# Side-chain changes in a minibinder against a Streptomyces SsgA family protein

The target is an SsgA family sporulation/cell division regulator from Streptomyces.

Target sequence: MSPAVEQPVEESVEQPPGQLVEQPAKARLITDAPQSRPVTVTLRHDGADPGTVRIAFPPEVSADGDEVVWAFARTLLETGLRQPAGDDGDDVQVWPCGRAQTVMEFHSPDGVAVVQFDSAPLRRFLASTYAREERAEGGLVHRA

Starting minibinder: MKKFNLTEEQIHKYIKKLIEYKARLKKKGISSSEANYLEENIFYEIKDSDEFEKALNKLKKKVGEPVKVKYLFFLNN

Computed backbone of the complex, before any changes:
């Protein structure tokens, strides 16, 4: 008998494939050192939870070696690209830094993770989330 | 076109200074709206390091010395 049982493990089956937006983004982690740490994060948006954006940080900048994901309001990112956004009680603050850069602050009891991004990729990511929603919304109406 | 953009080292330095001044503002009980106004006026309009230094000096005179902040080198889950 041939033992050719090669079945990949599939985890998620409930989400429509066309609603997920994932985009790598180069960033820099601001630290106490004179130089920032370059890091590539993953920007994520799931059309099933349209008001939320997620930023996934890779294991090399994680204290426990696991991916670290921050979730926050899409509107917070959208506003923060134009003017400082977030309240004193919010764990996430977003603000433009000059014409081409955006800063995000992720507050915790242990301190603050400060991450610098180019603004243009963030704008393109947001645009992609809205464009993907528009196509999915049109498809749903067409099916109804 | 360098005069329209800051270098990476300058951006790094000035981001830290503004975050430290925001911490000063929080210690003084200054509202989020006032803190946001200071950030917007300093960063959005400034094109070179001389203008940044002038803006930071004005901020220092207005609100006092910046407050040290713990920057995370590793993120936590």
């Amino acid at each position: 008998m041939s033992p050719a049982v090669e079945q990949p493990v599939e985890e998620s089956v409930e989400q429509p494939p066309g609603q997920l937006v994932e985009q790598p983004a180069k960033a820099r982690l601001i630290t106490d050192a004179p130089q920032s740490r370059p890091v590539t994060v993953t920007l994520r948006h799931d059309g099933a939870d349209p008001g939320t954006v997620r930023i996934a940080f890779p294991p090399e900048v994680s204290a426990d070696g696991d991916e670290v994901v921050w979730a926050f309001a899409r509107t917070l990112l959208e506003t923060g690209l134009r003017q400082p956004a977030g309240d004193d009680g919010d764990d996430v603050q977003v603000w433009p830094c000059g014409r081409a850069q955006t800063v995000m602050e992720f507050h915790s009891p242990d301190g603050v993770a400060v991450v610098q991004f180019d603004s243009a990729p963030l704008r393109r990511f947001l645009a992609s989330t809205y464009a993907r929603e528009e196509r999915a919304e049109g498809g749903l109406v067409h099916r109804a | 076109m360098k005069k329209f953009n800051l270098t990476e080292e300058q951006i790094h330095k000035y981001i830290k200074k503004l975050i430290e001044y925001k911490a000063r503002l929080k210690k003084k009980g200054i509202s989020s709206s006032e803190a946001n106004y200071l950030e917007e006026n300093i960063f959005y309009e400034i094109k070179d390091s001389d203008e940044f230094e002038k803006a930071l000096n004005k901020l220092k005179k207005k609100v006092g010395e910046p407050v040290k902040v713990k920057y995370l080198f590793f993120l936590n889950n």

All structures and binding changes described here are computational predictions rather than experimental observations.

## 1. Binder positions 4 and 74

Tyrosines in place of Phe4 and Phe74 are together predicted to be advantageous. Position 4, near the binder's N terminus, makes no persistent target contact with either ring. In the C-terminal tail, Tyr74 lies against the target's Val61, Ser62 and Ala63, just as phenylalanine did. The contacts therefore do not explain the gain, and neither added hydroxyl can take the credit. Both changes enter the parent, the best design so far, on which the next round builds.

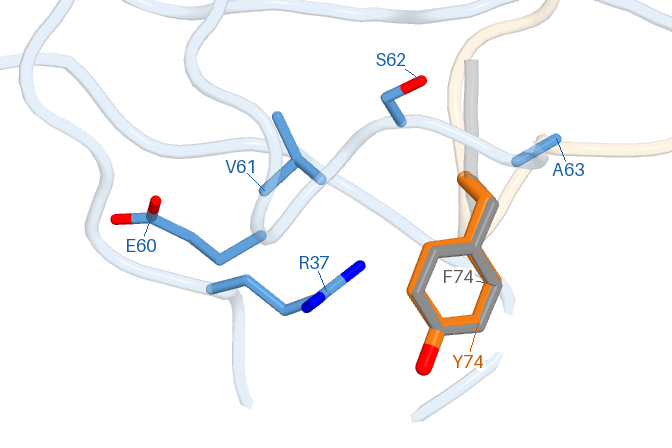
Tyrosine in place of Phe74 near target Val61, Ser62 and Ala63, with the old side chain gray, the new one orange and target residues blue. In every panel, a dashed line is a polar contact in that particular model; the text counts only contacts that most of the models share.

## 2. Binder positions 33 and 40

With leucine in place of Ser33 and phenylalanine in place of Glu40, both in the second helix, the design is predicted to bind better. Serine had no lasting contact, whereas leucine rests on the target's Pro84 and Ala85. Glutamate reached only Pro84, while phenylalanine also meets Pro96. Proline rings offer nonpolar surfaces that suit aromatic partners, so the pair probably helps by covering more of this patch. Both changes are carried forward.

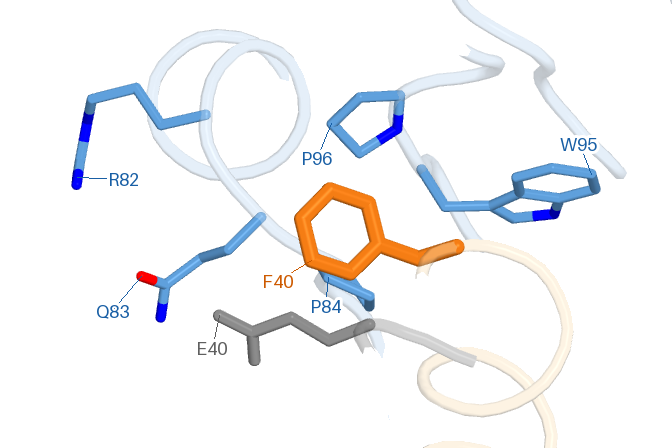
Phenylalanine in place of Glu40, with target Pro84, Trp95 and Pro96.

## 3. Binder position 75

Alanine in place of Leu75 is predicted to be neutral. In this parent, the tail's leucine lies against the target's Ala33 and Gln35, and alanine meets Thr31 instead. Since a methyl group serves about as well, leucine appears to contribute little in this arrangement. The parent keeps Leu75.

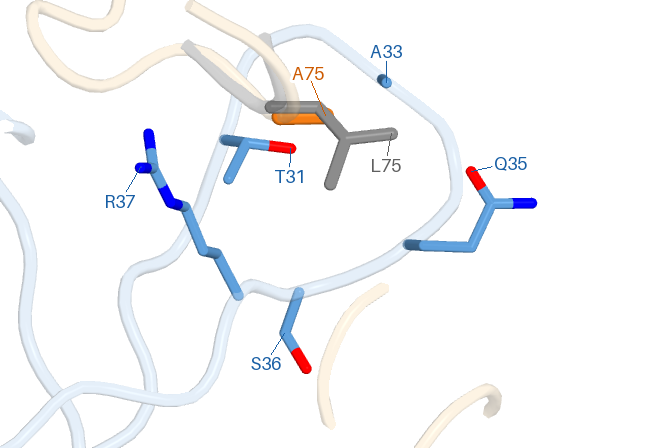
Alanine in place of Leu75, with target Thr31, Ala33 and Gln35.

## 4. Binder position 43

Valine in place of Phe43, in the second helix, is expected to give a stronger binder. Phenylalanine lay on the target's Trp95 and Cys97, while valine only grazes Gly98. The neighbouring binder residue Tyr44 gains contact with Pro96 but loses a hydrogen bond to Arg99. Removing bulk may let the binder settle differently, although the local contacts give no clear reason for the gain.

Val43 is retained. In this new parent, the binder's Leu75 occupies a largely nonpolar pocket formed by the target's Phe57, Val61, Phe106 and Ala113.

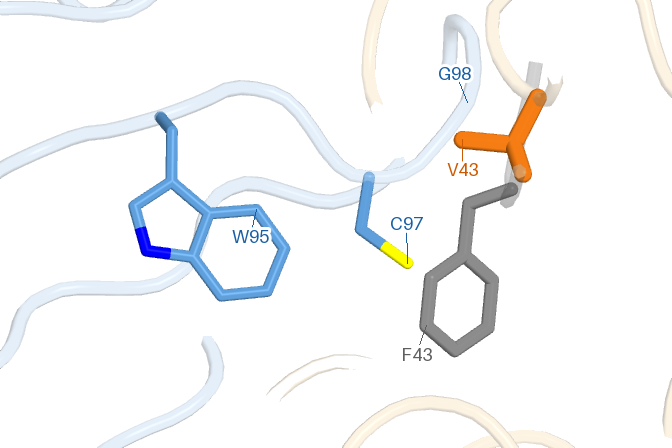
Valine in place of Phe43, with target Trp95, Cys97 and Gly98.

## 5. Binder positions 40 and 75

Methionine in place of Phe40, combined with valine in place of Leu75, is predicted to be tolerated. Methionine gives up the target's Arg82 and Gln83 but still spans Pro84 and Pro96, as a long, flexible nonpolar chain can. Valine leaves the pocket for Thr31 and Ala33, losing the backbone hydrogen bonds to Val61 and Ala63. The contacts do not reveal why these losses carry no apparent cost. Neither change is adopted.

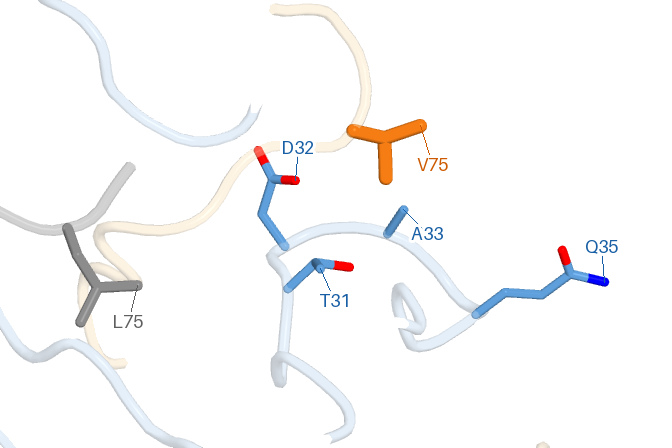
Valine in place of Leu75 near target Thr31 and Ala33, with the old binder superimposed on the new pose.

## 6. Binder positions 71 and 75

Phenylalanine in place of Tyr71 and lysine in place of Leu75 are jointly predicted to be deleterious. The ring at 71 keeps the target's Ile30 and Val114 and adds Val112, but loses Thr31 and Asp32. Lysine lies outside the pocket, scarcely reaching Arg37. A charged group is poorly suited to leucine's nonpolar site, though either tail change could contribute to the result. The parent stands.

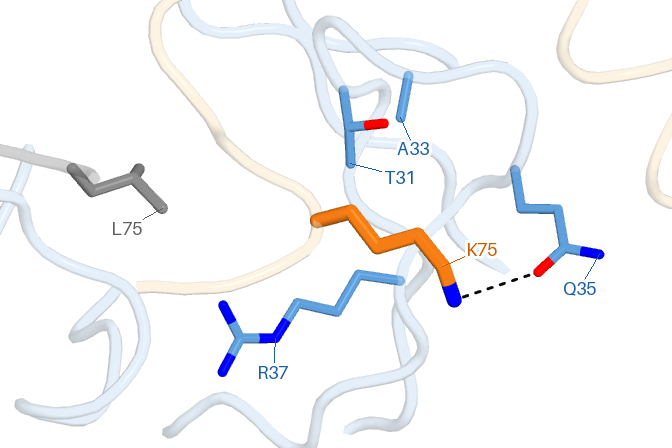
Lysine in place of Leu75 near target Arg37, with the old binder superimposed on the new pose.

## 7. Binder position 18

The design with phenylalanine in place of Leu18 is predicted to bind worse. Both side chains reach from the first helix to the target's Trp95, so the ring finds no additional partner. Meanwhile, the binder's His12 loses its hydrogen bonds to the backbone of Thr31 and Ala33. The larger, stiffer side chain may disturb how the helix sits, and leucine is kept.

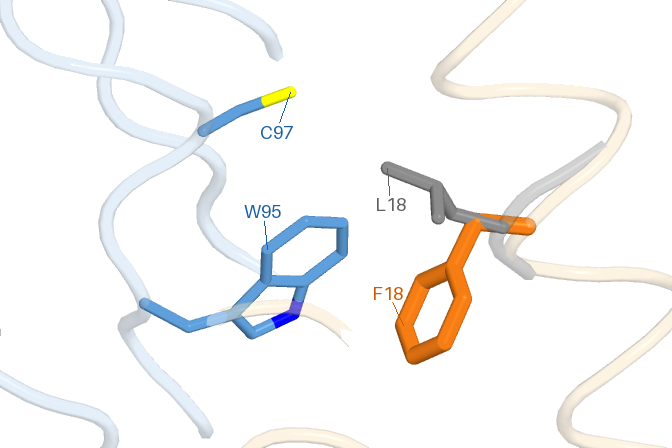
Phenylalanine in place of Leu18, with target Trp95 and Cys97.

## 8. Binder positions 33 and 52

Isoleucine in place of Leu33 and tyrosine in place of Phe52 leave predicted binding about the same. Isoleucine preserves the packing on the target's Pro84 and Ala85, though contact with Asp87 and a hydrogen bond to it disappear. Position 52, in the third helix, only brushes Cys97 with either ring. Position 33 seems to accept either branched aliphatic residue, but neither change is taken up.

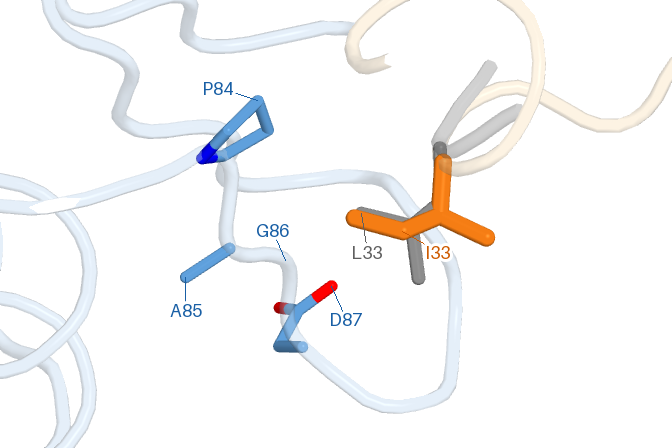
Isoleucine in place of Leu33, with target Pro84, Ala85 and Asp87.

## 9. Binder positions 12 and 40

Asparagine in place of His12, together with glutamate in place of Phe40, is predicted to be severely damaging. From the first helix, histidine lay along the target loop between Ile30 and Ser36, hydrogen bonding to the backbone of Thr31 and Ala33. The smaller asparagine packs only on Ile30 and bonds to the backbone of Pro34. Glutamate retains only Pro84, and the binder's pose shifts. Two separate patches lose coverage at once, so their shares of the damage cannot be assigned. Both changes are discarded.

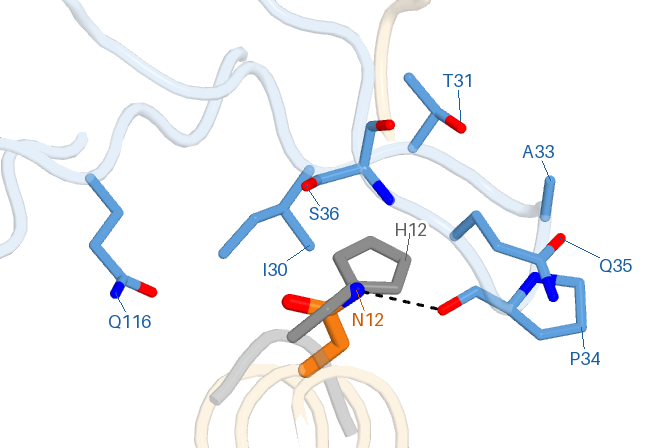
Asparagine in place of His12, with target Ile30, Thr31, Ala33 and Pro34.

## 10. Binder position 77

At the C terminus, phenylalanine in place of Asn77 is predicted to be neutral. Asparagine only skimmed the target's Val68 and Val69, whereas the ring packs against Trp70, Phe106 and Ser108. However, the binder's Phe73 exchanges its contacts with Thr31 and Arg37 for Leu29 and Val61. The tail seems to trade one arrangement for a comparable one, and Asn77 remains.

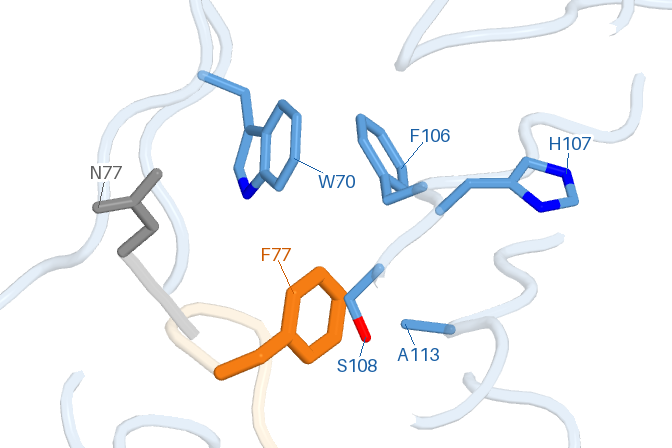
Phenylalanine in place of Asn77 near target Trp70, Phe106 and Ser108, with the old binder superimposed on the new pose.

## 11. Binder position 15

With leucine in place of Ile15, the design is expected to be a weaker binder. Isoleucine projects from the first helix onto the target's Ile30, Val103 and Gln116. Leucine exchanges Ile30 for Trp95, while the binder's Leu18 and Ile19 lose their contacts with that tryptophan. The isomers branch at different carbons, which suggests that shape matters here beyond hydrophobicity. The parent keeps isoleucine.

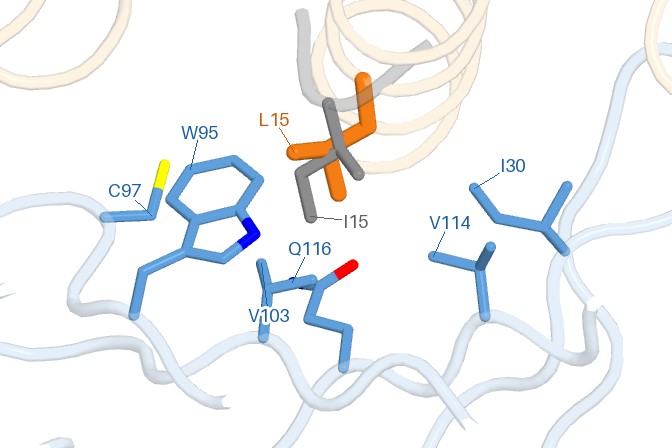
Leucine in place of Ile15, with target Ile30, Trp95, Val103 and Gln116.

## 12. Binder position 73

Tyrosine in place of Phe73 is predicted to be tolerated, without benefit. Either ring packs on the target's Thr31 and Arg37, and the hydrogen bond from the tail's backbone to Arg37 persists. The hydroxyl finds no new partner, consistent with the unchanged outcome, and is not carried forward.

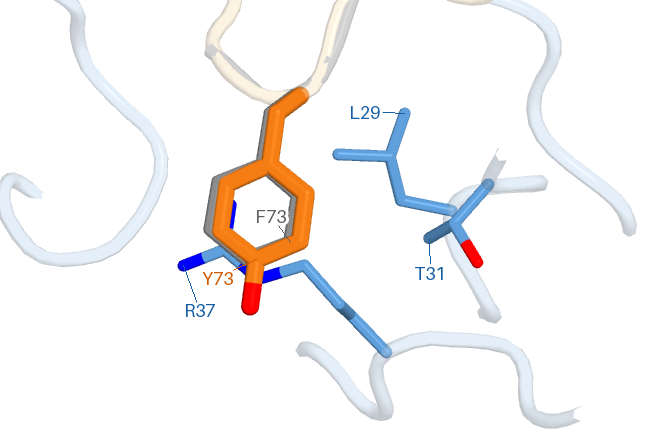
Tyrosine in place of Phe73, with target Thr31 and Arg37.

## 13. Binder position 15

Tryptophan in place of Ile15 is predicted to bind far worse. The indole keeps the target's Val103 and reaches Cys97, but loses Ile30 and Gln116. As with leucine at this position, the binder's Leu18 and Ile19 come away from Trp95. The site appears to suit isoleucine's compact shape, and a much bulkier group probably prevents the helix from lying close. The change is rejected.

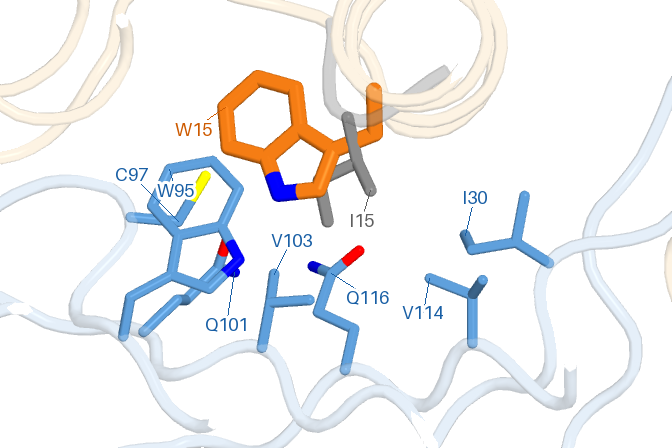
Tryptophan in place of Ile15, with target Ile30, Trp95, Cys97 and Val103.

## 14. Binder positions 8 and 74

Alanine in place of Glu8 and glutamine in place of Tyr74 are predicted to be neutral as a pair. Alanine removes the first helix's salt bridge to the target's Arg28, but the binder's adjacent Glu9 forms one instead, possibly compensating. Glutamine abandons Val61, Ser62 and Ala63 and makes only glancing contact with Thr31, Asp32 and Arg37. Neither original side chain seems indispensable, although the parent retains both.

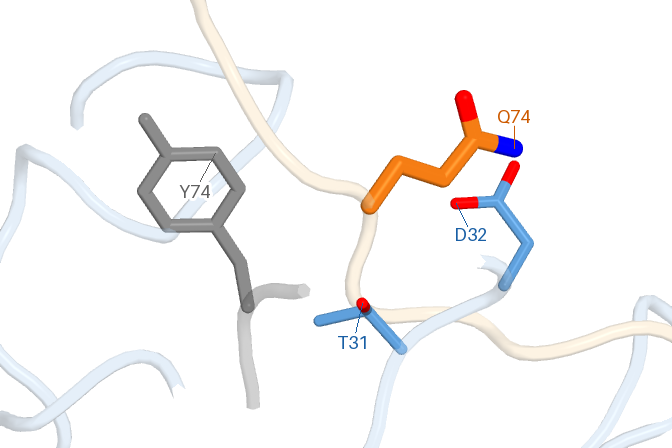
Glutamine in place of Tyr74 near target Thr31 and Asp32, with the old binder superimposed on the new pose.

## 15. Binder position 40

Leucine in place of Phe40 is predicted to be strongly deleterious. Of the target's Arg82, Gln83, Pro84 and Pro96, leucine reaches only Pro84. The binder's Ser32 also loses its backbone hydrogen bonds to Asp87 and Asp88. Glutamate likewise missed Pro96, whereas methionine reached it in a tolerated pair, so spanning both prolines appears to matter more than nonpolar character alone. Phe40 stays.

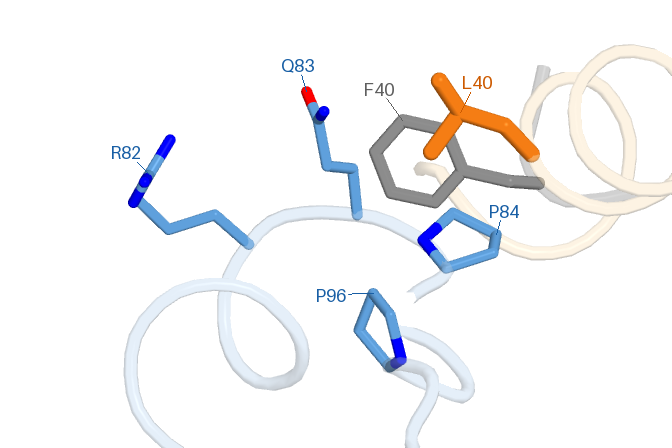
Leucine in place of Phe40, with target Arg82, Gln83, Pro84 and Pro96.

## 16. Binder position 75

On its own, valine in place of Leu75 is predicted to be damaging. It lies against the target's Thr31, having lost the pocket and the backbone hydrogen bonds to Val61 and Ala63. The shorter side chain may be unable to hold the tail there. The same change was tolerated alongside Met40 in round 5, so its cost seems to depend on context, in a way the contacts leave unexplained. Leucine is retained.

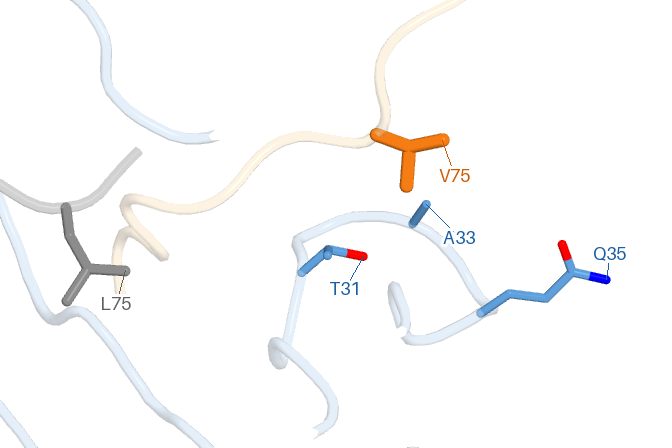
Valine in place of Leu75 near target Thr31, with the old binder superimposed on the new pose.

## 17. Binder position 75

A weaker binder is expected with tryptophan in place of Leu75. The indole lies outside the pocket, against the target's Arg37, and the binder's Phe73 loses its backbone hydrogen bond to that arginine. Tryptophan is probably too large for the site that leucine fills, and the parent is unchanged.

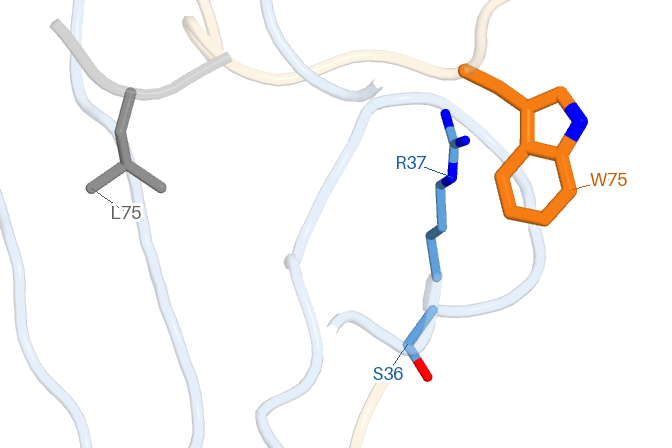
Tryptophan in place of Leu75 near target Arg37, with the old binder superimposed on the new pose.

## The final design and the target's preferences

The best design is the parent established in round 4, carrying Tyr4, Leu33, Phe40, Val43 and Tyr74. It is predicted to bind far better than the starting design, and its interface is modelled with confidence.

Final sequence: MKKYNLTEEQIHKYIKKLIEYKARLKKKGISSLEANYLEFNIVYEIKDSDEFEKALNKLKKKVGEPVKVKYLFYLNN

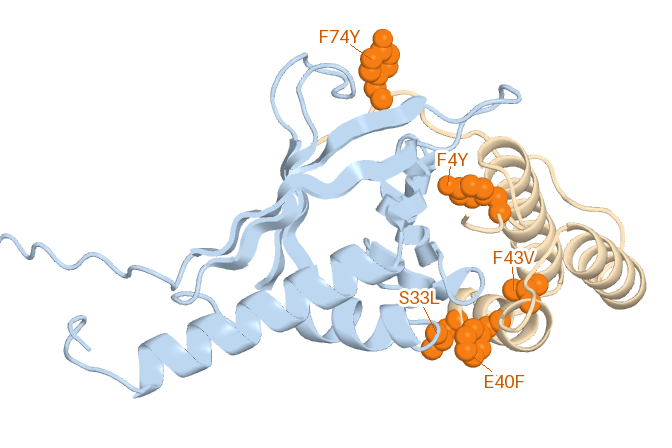
The final complex, with the target pale blue, the binder pale orange and side chains that differ from the start as orange spheres.

The predictions favor a binder that engages the target with two helices and a tail. On the first helix, they favor isoleucine at 15, against the target's Ile30 and Val103, and leucine at 18, against Trp95. Histidine at 12 fits along the Ile30 to Ser36 loop, although its contribution was never isolated.

On the second helix, position 40 appears to need a nonpolar side chain that spans the target's Pro84 and Pro96, with phenylalanine the best supported. Leucine or isoleucine suits position 33, beside Pro84 and Ala85, and valine is preferred to phenylalanine at 43.

In the tail, the predictions favor leucine at 75 when it occupies the target's Phe57, Val61, Phe106 and Ala113 pocket. Positions 73, 74 and 77 seem more permissive, and extra contacts there need not bring a gain.

The changes to avoid, by these predictions, are leucine or tryptophan at 15, phenylalanine at 18, leucine or glutamate at 40, and valine alone, tryptophan or probably lysine at 75. At this target, the shape and reach of a nonpolar side chain appear to count for more than its bulk.